Biochemist: The surface this antibody Fv covers is a patch of strands and neighbouring loops on a DUF5666 domain-containing protein from Verrucomicrobiae.

The target sequence is: MKKLIALAAALMVANASYAGCGLKVPVSGEVKAYSAEKKELTVGTTAVTLAATVKITDAQGKEVKAADLVGKKVTVSTDKHNKKGESVAIQK

The starting heavy and light chains, each numbered sequentially, are: VH: EVQLVESGGGLVQPGGSLRLSCAASGFSLSKNLVHWVRQAPGKGLEWVASIYDSNGFTSYADSVKGRFTISADTSKNTAYLQMNSLRAEDTAVYYCARNPVQEKNGIIYLNNFFEYWGQGTLVTVSS VL: DIQMTQSPSSLSASVGDRVTITCRASQSIDNFLAWYQQKPGKAPKLLIYSANKLQSGVPSRFSGSRSGTDFTLTISSLQPEDFATYYCQQYVNFPYTFGQGTKVEIK

This is the structural model for those sequences.
Amino acid sequence: MKKLIALAAALMVANASYAGCGLKVPVSGEVKAYSAEKKELTVGTTAVTLAATVKITDAQGKEVKAADLVGKKVTVSTDKHNKKGESVAIQK
Amino acid sequence: EVQLVESGGGLVQPGGSLRLSCAASGFSLSKNLVHWVRQAPGKGLEWVASIYDSNGFTSYADSVKGRFTISADTSKNTAYLQMNSLRAEDTAVYYCARNPVQEKNGIIYLNNFFEYWGQGTLVTVSS
Amino acid sequence: DIQMTQSPSSLSASVGDRVTITCRASQSIDNFLAWYQQKPGKAPKLLIYSANKLQSGVPSRFSGSRSGTDFTLTISSLQPEDFATYYCQQYVNFPYTFGQGTKVEIK
């Protein structure tokens, strides 16, 4: 009975295209808008998609919500490969 | 109708203090940004400070940081500029101004061009 | 900080002339540019926002355009009431910076 062995092994989960590479590219500027639907922060002229695990902090390192960033100057640390914002910090 | 009325300007000595008021009508300060922009006699326009009371955000030009404090009292629909340690270069007409609120697809976009301006109040810092 | 360089500093023109004022940004600001008119003793008045959008109540003889980081305010047919100083302003990032102004004098 060789029925189901081949099918259980055939499924590969595609992944790496969304995994970060650890290299960071900063995006800095004033937050013009935030879209919760797209998880997209518009910083100056640049739209940045935020990672699901993004850390968002004020100038003292306290956690704040993405919606509270509008109007503030921030630095977003983006992953070089997937381009997603992994942290957002309000500038002092 | 949207109106902004500045008051509190006057003559003050260097090192002195002055508080400017910006009384707003026709809109709520709690849902908008208010700005102070100044103009020295015969000179151009310089942004000074902004407040977005809804999220507690304030920002300042480097030339005034640590000396000026912008605030709002939403119960009086009035913004304030507390000016301390005044210098001769702070001599200017001070305007308060408001940017428009812009919405697209339920998203508020903050675009800080100044659609409404008050008449201005003159601050003279002189020995 | 983003510097805005306006030219010319002043100009004289006759009623009916086409007047062009330019403003150059020191870096990309997309369309985040406004133009203001200011008459002596008065607050600035918004003319143009988003580089080329006319503010409500502003005469259609005023227009704005963009080419890269170069921005132009045009008055197609100068009127006596257009005697004023004109300022550009970037609003992509604070500090929000203005050009130094262009004084338009009517001959």
């Amino acid at each position: 009975m060789k029925k189901l062995i081949a099918l259980a092994a055939a499924l590969m989960v595609a992944n790496a295209s969304y995994a970060g590479c650890g290299l960071k590219v900063p995006v800095s500027g004033e937050v013009k808008a935030y879209s919760a639907e797209k998880k997209e922060l518009t910083v100056g002229t640049t739209a940045v998609t935020l990672a699901a695990t993004v850390k968002i902090t004020d100038a003292q390192g306290k956690e704040v919500k993405a919606a509270d960033l509008v109007g503030k100057k921030v630095t977003v640390s983006t992953d070089k490969h997937n381009k997603k914002g992994e942290s957002v910090a309000i500038q002092k | 109708e949207v109106q902004l009325v500045e008051s509190g300007g006057g003559l003050v000595q260097p090192g002195g203090s002055l508080r400017l008021s910006c009384a707003a009508s026709g809109f709520s300060l709690s849902k908008n940004l208010v700005h102070w922009v100044r103009q020295a006699p015969g000179k151009g326009l310089e942004w000074v400070a902004s407040i977005y009371d809804s999220n507690g955000f304030t920002s300042y030009a480097d030339s005034v940081k640590g000396r000026f404090t912008i605030s709002a009292d939403t119960s009086k629909n009035t913004a304030y500029l507390q000016m301390n340690s005044l210098r001769a270069e702070d001599t200017a007409v001070y305007y308060c101004a408001r940017n428009p609120v812009q919405e697209k697809n339920g998203i508020i976009y903050l675009n800080n061009f100044f659609e409404y301006w008050g008449q201005g109040t003159l601050v003279t810092v002189s020995s | 900080d983003i510097q805005m360089t306006q030219s010319p500093s002043s100009l004289s023109a006759s009623v009916g002339d086409r007047v062009t004022i330019t403003c150059r940004a020191s870096q990309s600001i997309d369309n985040f540019l406004a133009w203001y008119q200011q008459k002596p003793g008065k607050a600035p008045k918004l003319l143009i926002y988003s580089a080329n959008k006319l503010q409500s109540g502003v005469p259609s003889r005023f227009s704005g355009s963009r080419s890269g980081t170069d921005f132009t305010l045009t008055i197609s047919s100068l009127q006596p009431e257009d005697f004023a100083t004109y300022y550009c302003q970037q609003y992509v990032n604070f500090p929000y910076t203005f050009g130094q102004g262009t004084k338009v004098e009517i001959k």

Structural biologist: All structures and outcomes here are computed, and no experiment backs them.

Biochemist: What does light Y96→L, in CDR-L3, do?

Structural biologist: It is predicted to weaken binding. Tyrosine rests against target E30 and hydrogen-bonds to it. Leucine cannot make that bond, and the model finds no reliable pose.

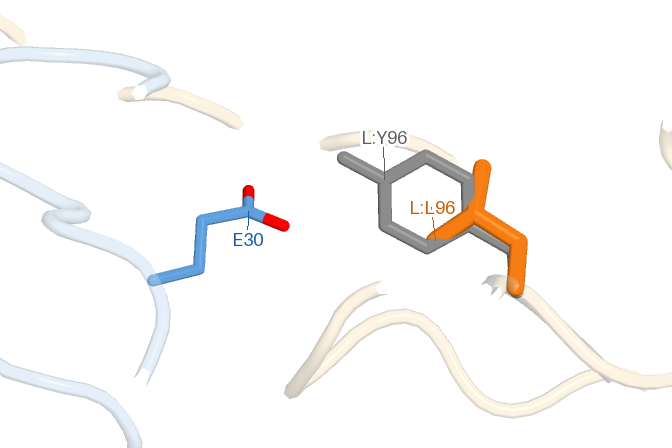
Light Y96→L near target E30, overlaid on the earlier pose, with the old side chain gray, the new one orange and target residues blue. Throughout, dashed lines are the polar contacts of just the one model drawn; the text counts only contacts that most of the models share.

Biochemist: And light N93→I, in the same loop?

Structural biologist: Computed binding goes down. Asparagine hydrogen-bonds to the backbone of target E30, which isoleucine's side chain cannot do, and the docking becomes uncertain.

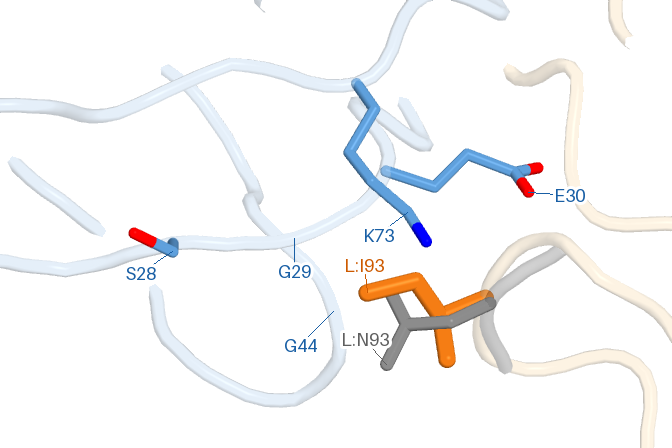
Light N93→I on the earlier pose, near target G29, E30 and G44.

Biochemist: What about heavy I108→L, in CDR-H3?

Structural biologist: This candidate is less likely to bind, by the model. Isoleucine only grazes target K32 and A33, yet leucine leaves no dependable pose. Those faint contacts don't explain it.

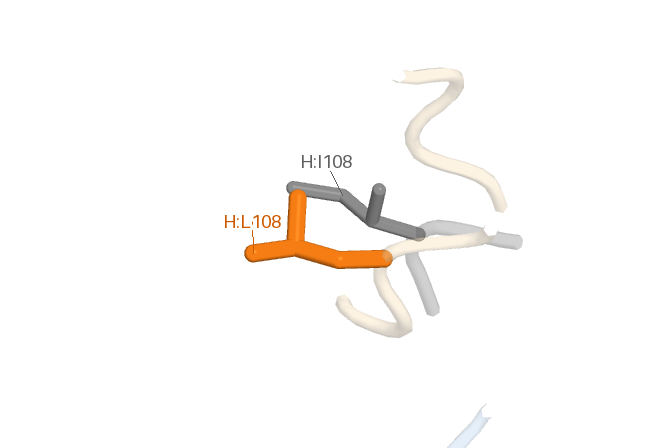
Heavy I108→L, with no target residue close enough to draw.

Biochemist: And light I29→L, in CDR-L1?

Structural biologist: It is predicted to be harmless but no better, so it isn't kept. Either residue just brushes target T45. Around target E30, light N93 gains packing while heavy N112 loses a hydrogen bond.

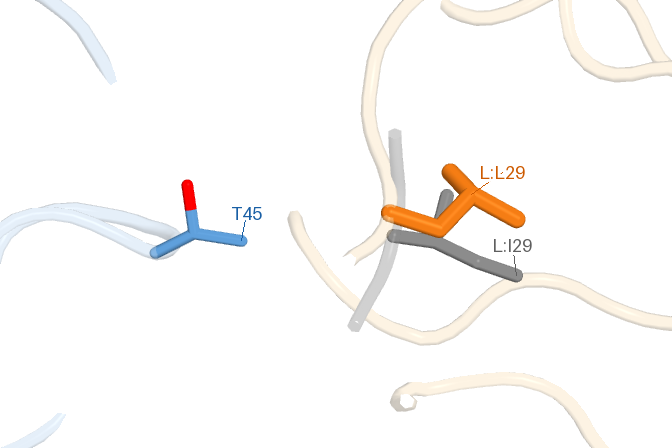
Light I29→L beside target T45.

Biochemist: How does light Y96→F fare?

Structural biologist: It is predicted to impair binding, with no clear pose. Phenylalanine keeps the ring and lacks only the hydroxyl, which suggests that the hydrogen bond to target E30 matters.

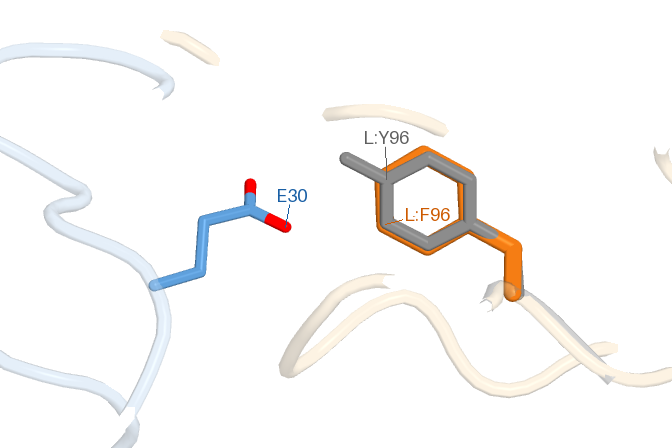
Light Y96→F on the earlier pose, near target E30.

Biochemist: What happens with heavy L110→A, in CDR-H3?

Structural biologist: Computed binding goes up, and this becomes the current lead. Alanine still touches target V70 and pairs backbones with K32, though a second bond to K32 disappears. Heavy L33, Y52 and F57 gain packing on target G71, K72 and K73 respectively, while a few other contacts lapse, including light F32 against target T45. Less bulk may let the heavy loops settle differently.

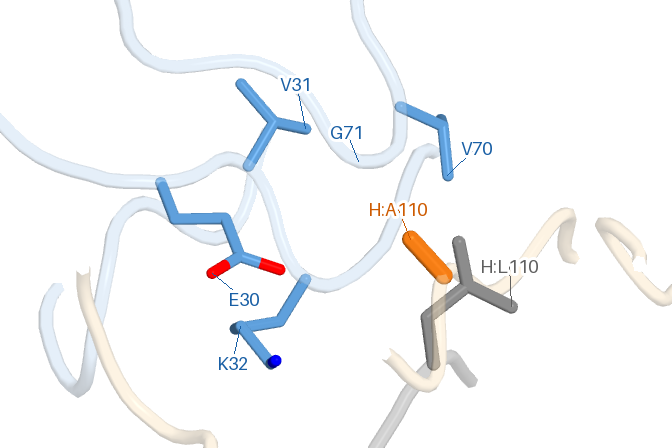
Heavy L110→A near target K32 and V70.

Biochemist: On that background, what does light Y91→Q do in CDR-L3?

Structural biologist: It is predicted to be very harmful. Tyrosine bonds to target K32 through its backbone, which glutamine shares, yet no credible pose remains. Perhaps the ring holds that backbone in place.

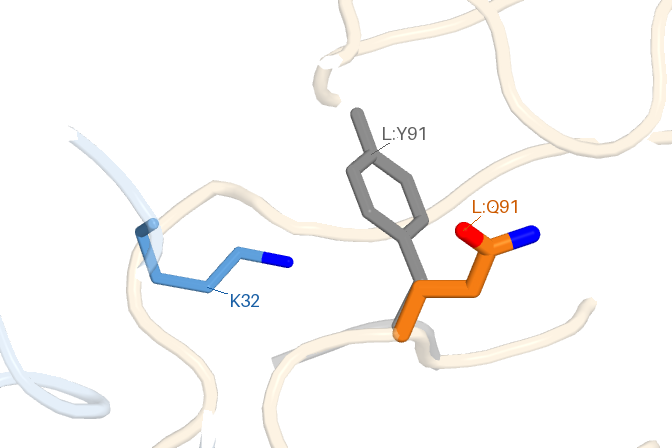
Light Y91→Q on the earlier pose, near target K32.

Biochemist: And light N93→R?

Structural biologist: Computed binding drops sharply, and the placement is uncertain. Arginine might seem to suit the acidic target E30, but asparagine's partner is that residue's backbone. A short polar side chain probably fits this bond best.

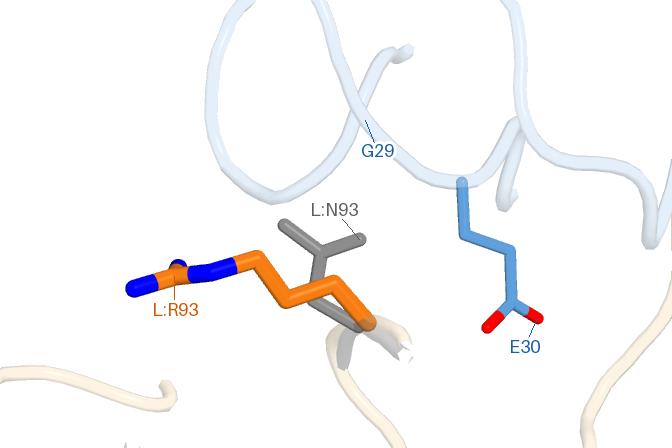
Light N93→R on the earlier pose, near target G29 and E30.

Biochemist: What about light Y96→I?

Structural biologist: It is predicted to weaken binding greatly, leaving no trustworthy pose. Like leucine and phenylalanine, isoleucine has no hydroxyl to offer target E30.

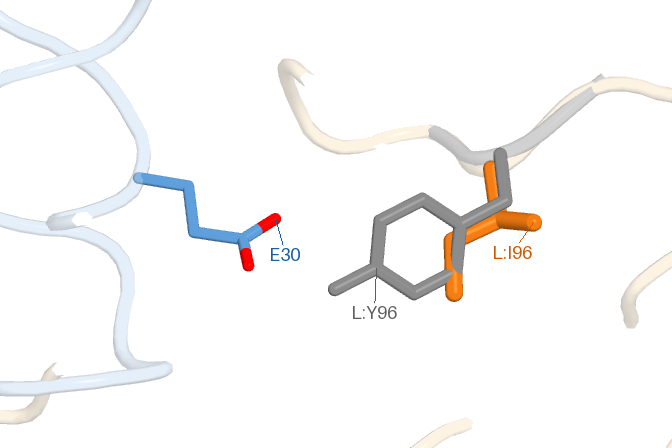
Light Y96→I on the earlier pose, near target E30.

Biochemist: How about heavy T58→A, in CDR-H2?

Structural biologist: Computed binding is essentially unchanged, so the current lead stays. Threonine skims target K92, and alanine makes no lasting contact. Elsewhere, gains such as a salt bridge from heavy D53 to target K72 appear to offset lost packing.

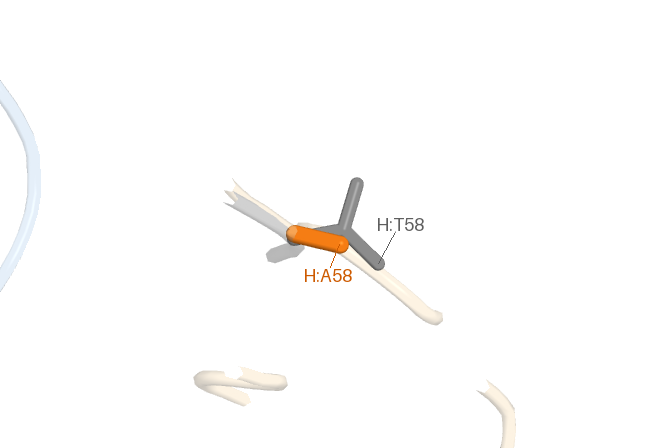
Heavy T58→A, with the old binder laid onto the new pose and no target residue close enough to draw.

Biochemist: And its neighbour, heavy F57→H?

Structural biologist: That is predicted to be neutral and isn't carried forward. Phenylalanine lies against target K72, K73 and I90. Histidine keeps only K72 but adds a hydrogen bond to it, and the heavy D53 salt bridge appears again. Polar contacts seem to compensate for reduced packing.

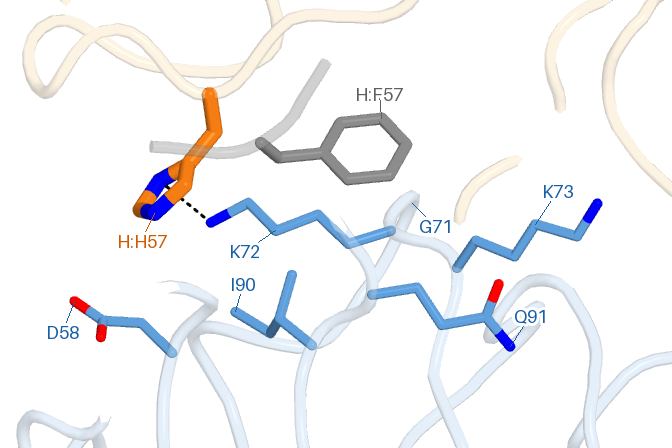
Heavy F57→H near target K72, K73 and I90.

Biochemist: What does light F32→P do in CDR-L1?

Structural biologist: This candidate is far less likely to bind, by the model, and has no settled pose. In the current lead, the ring leans on target K32. Proline removes that surface and may also distort the loop.

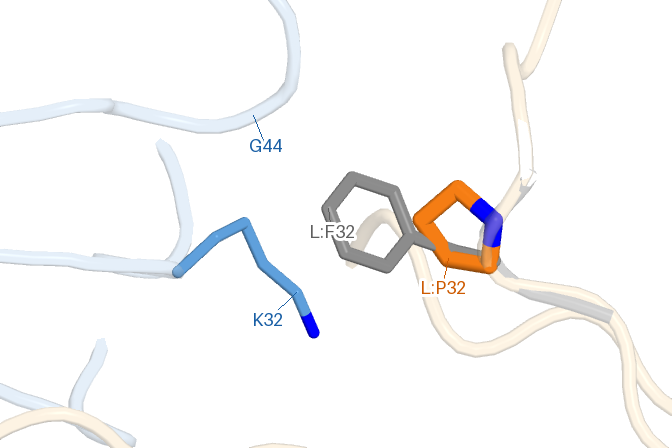
Light F32→P on the earlier pose, near target K32 and G44.

Biochemist: And heavy A110→N?

Structural biologist: It is predicted to be harmful. Alanine pairs backbones with target K32 and touches V70, whereas asparagine gives no convincing pose. Since alanine also outdoes leucine, this spot beside a valine seems to prefer something small and nonpolar.

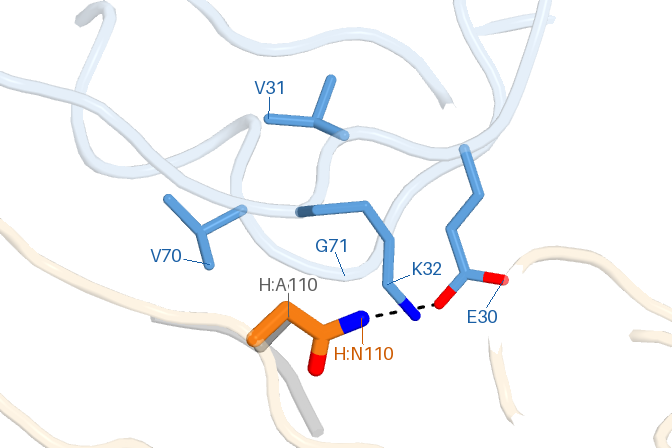
Heavy A110→N near target K32 and V70.

Biochemist: What about light V92→L, in CDR-L3?

Structural biologist: It is predicted to improve binding, and it joins the current lead. Leucine keeps valine's contact with target G44 and restores this position's backbone hydrogen bond to K32, though heavy A110 loses its backbone pairing there. The longer side chain may sit better against glycine, which leaves room for it.

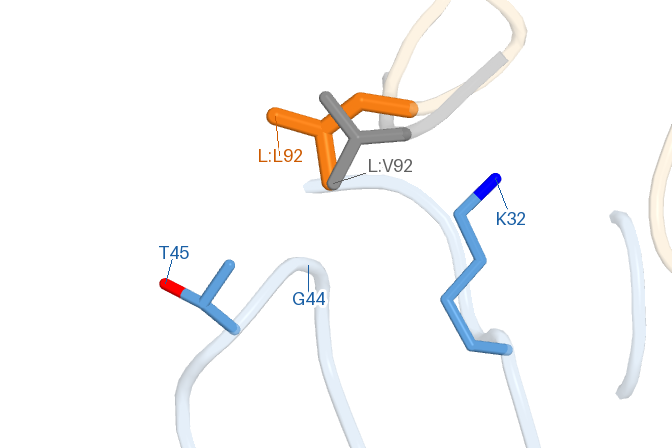
Light V92→L near target K32, G44 and T45.

Biochemist: And light F94→T, in the same loop?

Structural biologist: Computed binding goes up substantially, so this too enters the current lead. Phenylalanine presses against target E30 and K73, its backbone bonding to E30. Threonine keeps that bond and adds backbone and side-chain bonds to K73. A small hydroxyl-bearing residue plausibly suits these charged neighbours better. Heavy D53 also gains the salt bridge to target K72 and heavy A110 recovers its backbone pairing, while some heavy-chain packing is lost.

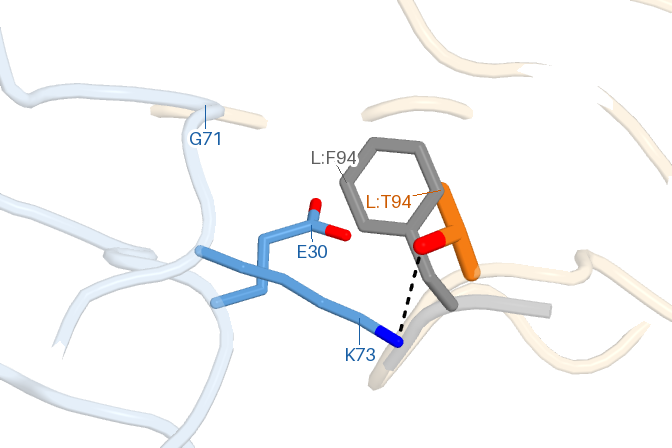
Light F94→T near target E30, G71 and K73.

Biochemist: What happens with light Y91→L?

Structural biologist: It is predicted to impair binding and isn't kept. The backbone bond to target K32 survives, but heavy A110 loses a hydrogen bond to K32, and heavy N112 and light T94 lose theirs to E30. Taken with the glutamine result, this suggests tyrosine braces the surrounding network.

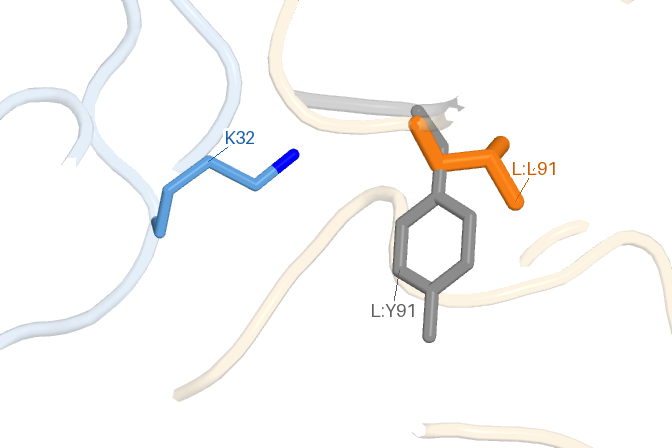
Light Y91→L near target K32.

Biochemist: Which design is best overall?

Structural biologist: The one carrying heavy L110→A and light V92→L/F94→T. It is predicted to bind far better than the starting design, with a confidently modelled interface.

Its sequences are: VH: EVQLVESGGGLVQPGGSLRLSCAASGFSLSKNLVHWVRQAPGKGLEWVASIYDSNGFTSYADSVKGRFTISADTSKNTAYLQMNSLRAEDTAVYYCARNPVQEKNGIIYANNFFEYWGQGTLVTVSS VL: DIQMTQSPSSLSASVGDRVTITCRASQSIDNFLAWYQQKPGKAPKLLIYSANKLQSGVPSRFSGSRSGTDFTLTISSLQPEDFATYYCQQYLNTPYTFGQGTKVEIK

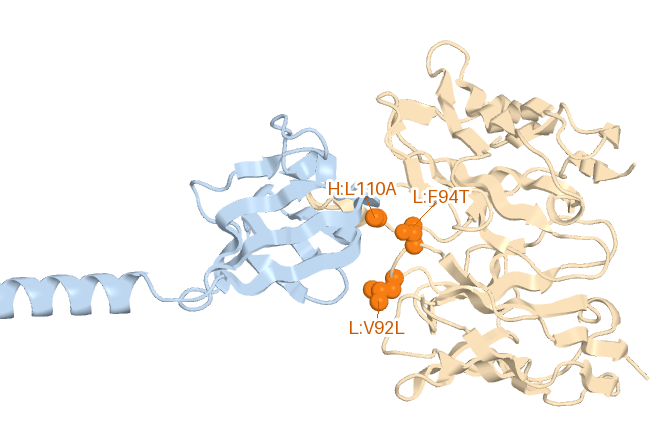
The final complex, with the target pale blue, the binder pale orange and side chains that differ from the start as orange spheres.

Biochemist: So what does this target want from a binder?

Structural biologist: The predictions favor a hydrogen-bond network on the strand bearing target E30 and K32. For E30, that means tyrosine at light 96 and asparagine at light 93, joined by heavy N112, with threonine at light 94 also reaching K73. Target K32 takes backbone bonds from light 91, light 92 and heavy 110, where tyrosine, leucine and alanine respectively do best, and it meets the ring of light F32.

Alongside, heavy I108 pairs backbones with target Y34 and packs against A67 and V70, while heavy Y52, D53 and F57 surround target K72. Light 29, heavy 57 and heavy 58 tolerate the substitutions tried.

The predictions argue against losing the hydroxyl at light 96 or the rings at light 91 and 32, and against hydrophobic or long charged side chains at light 93. They also disfavor leucine at heavy 108 and larger residues at heavy 110.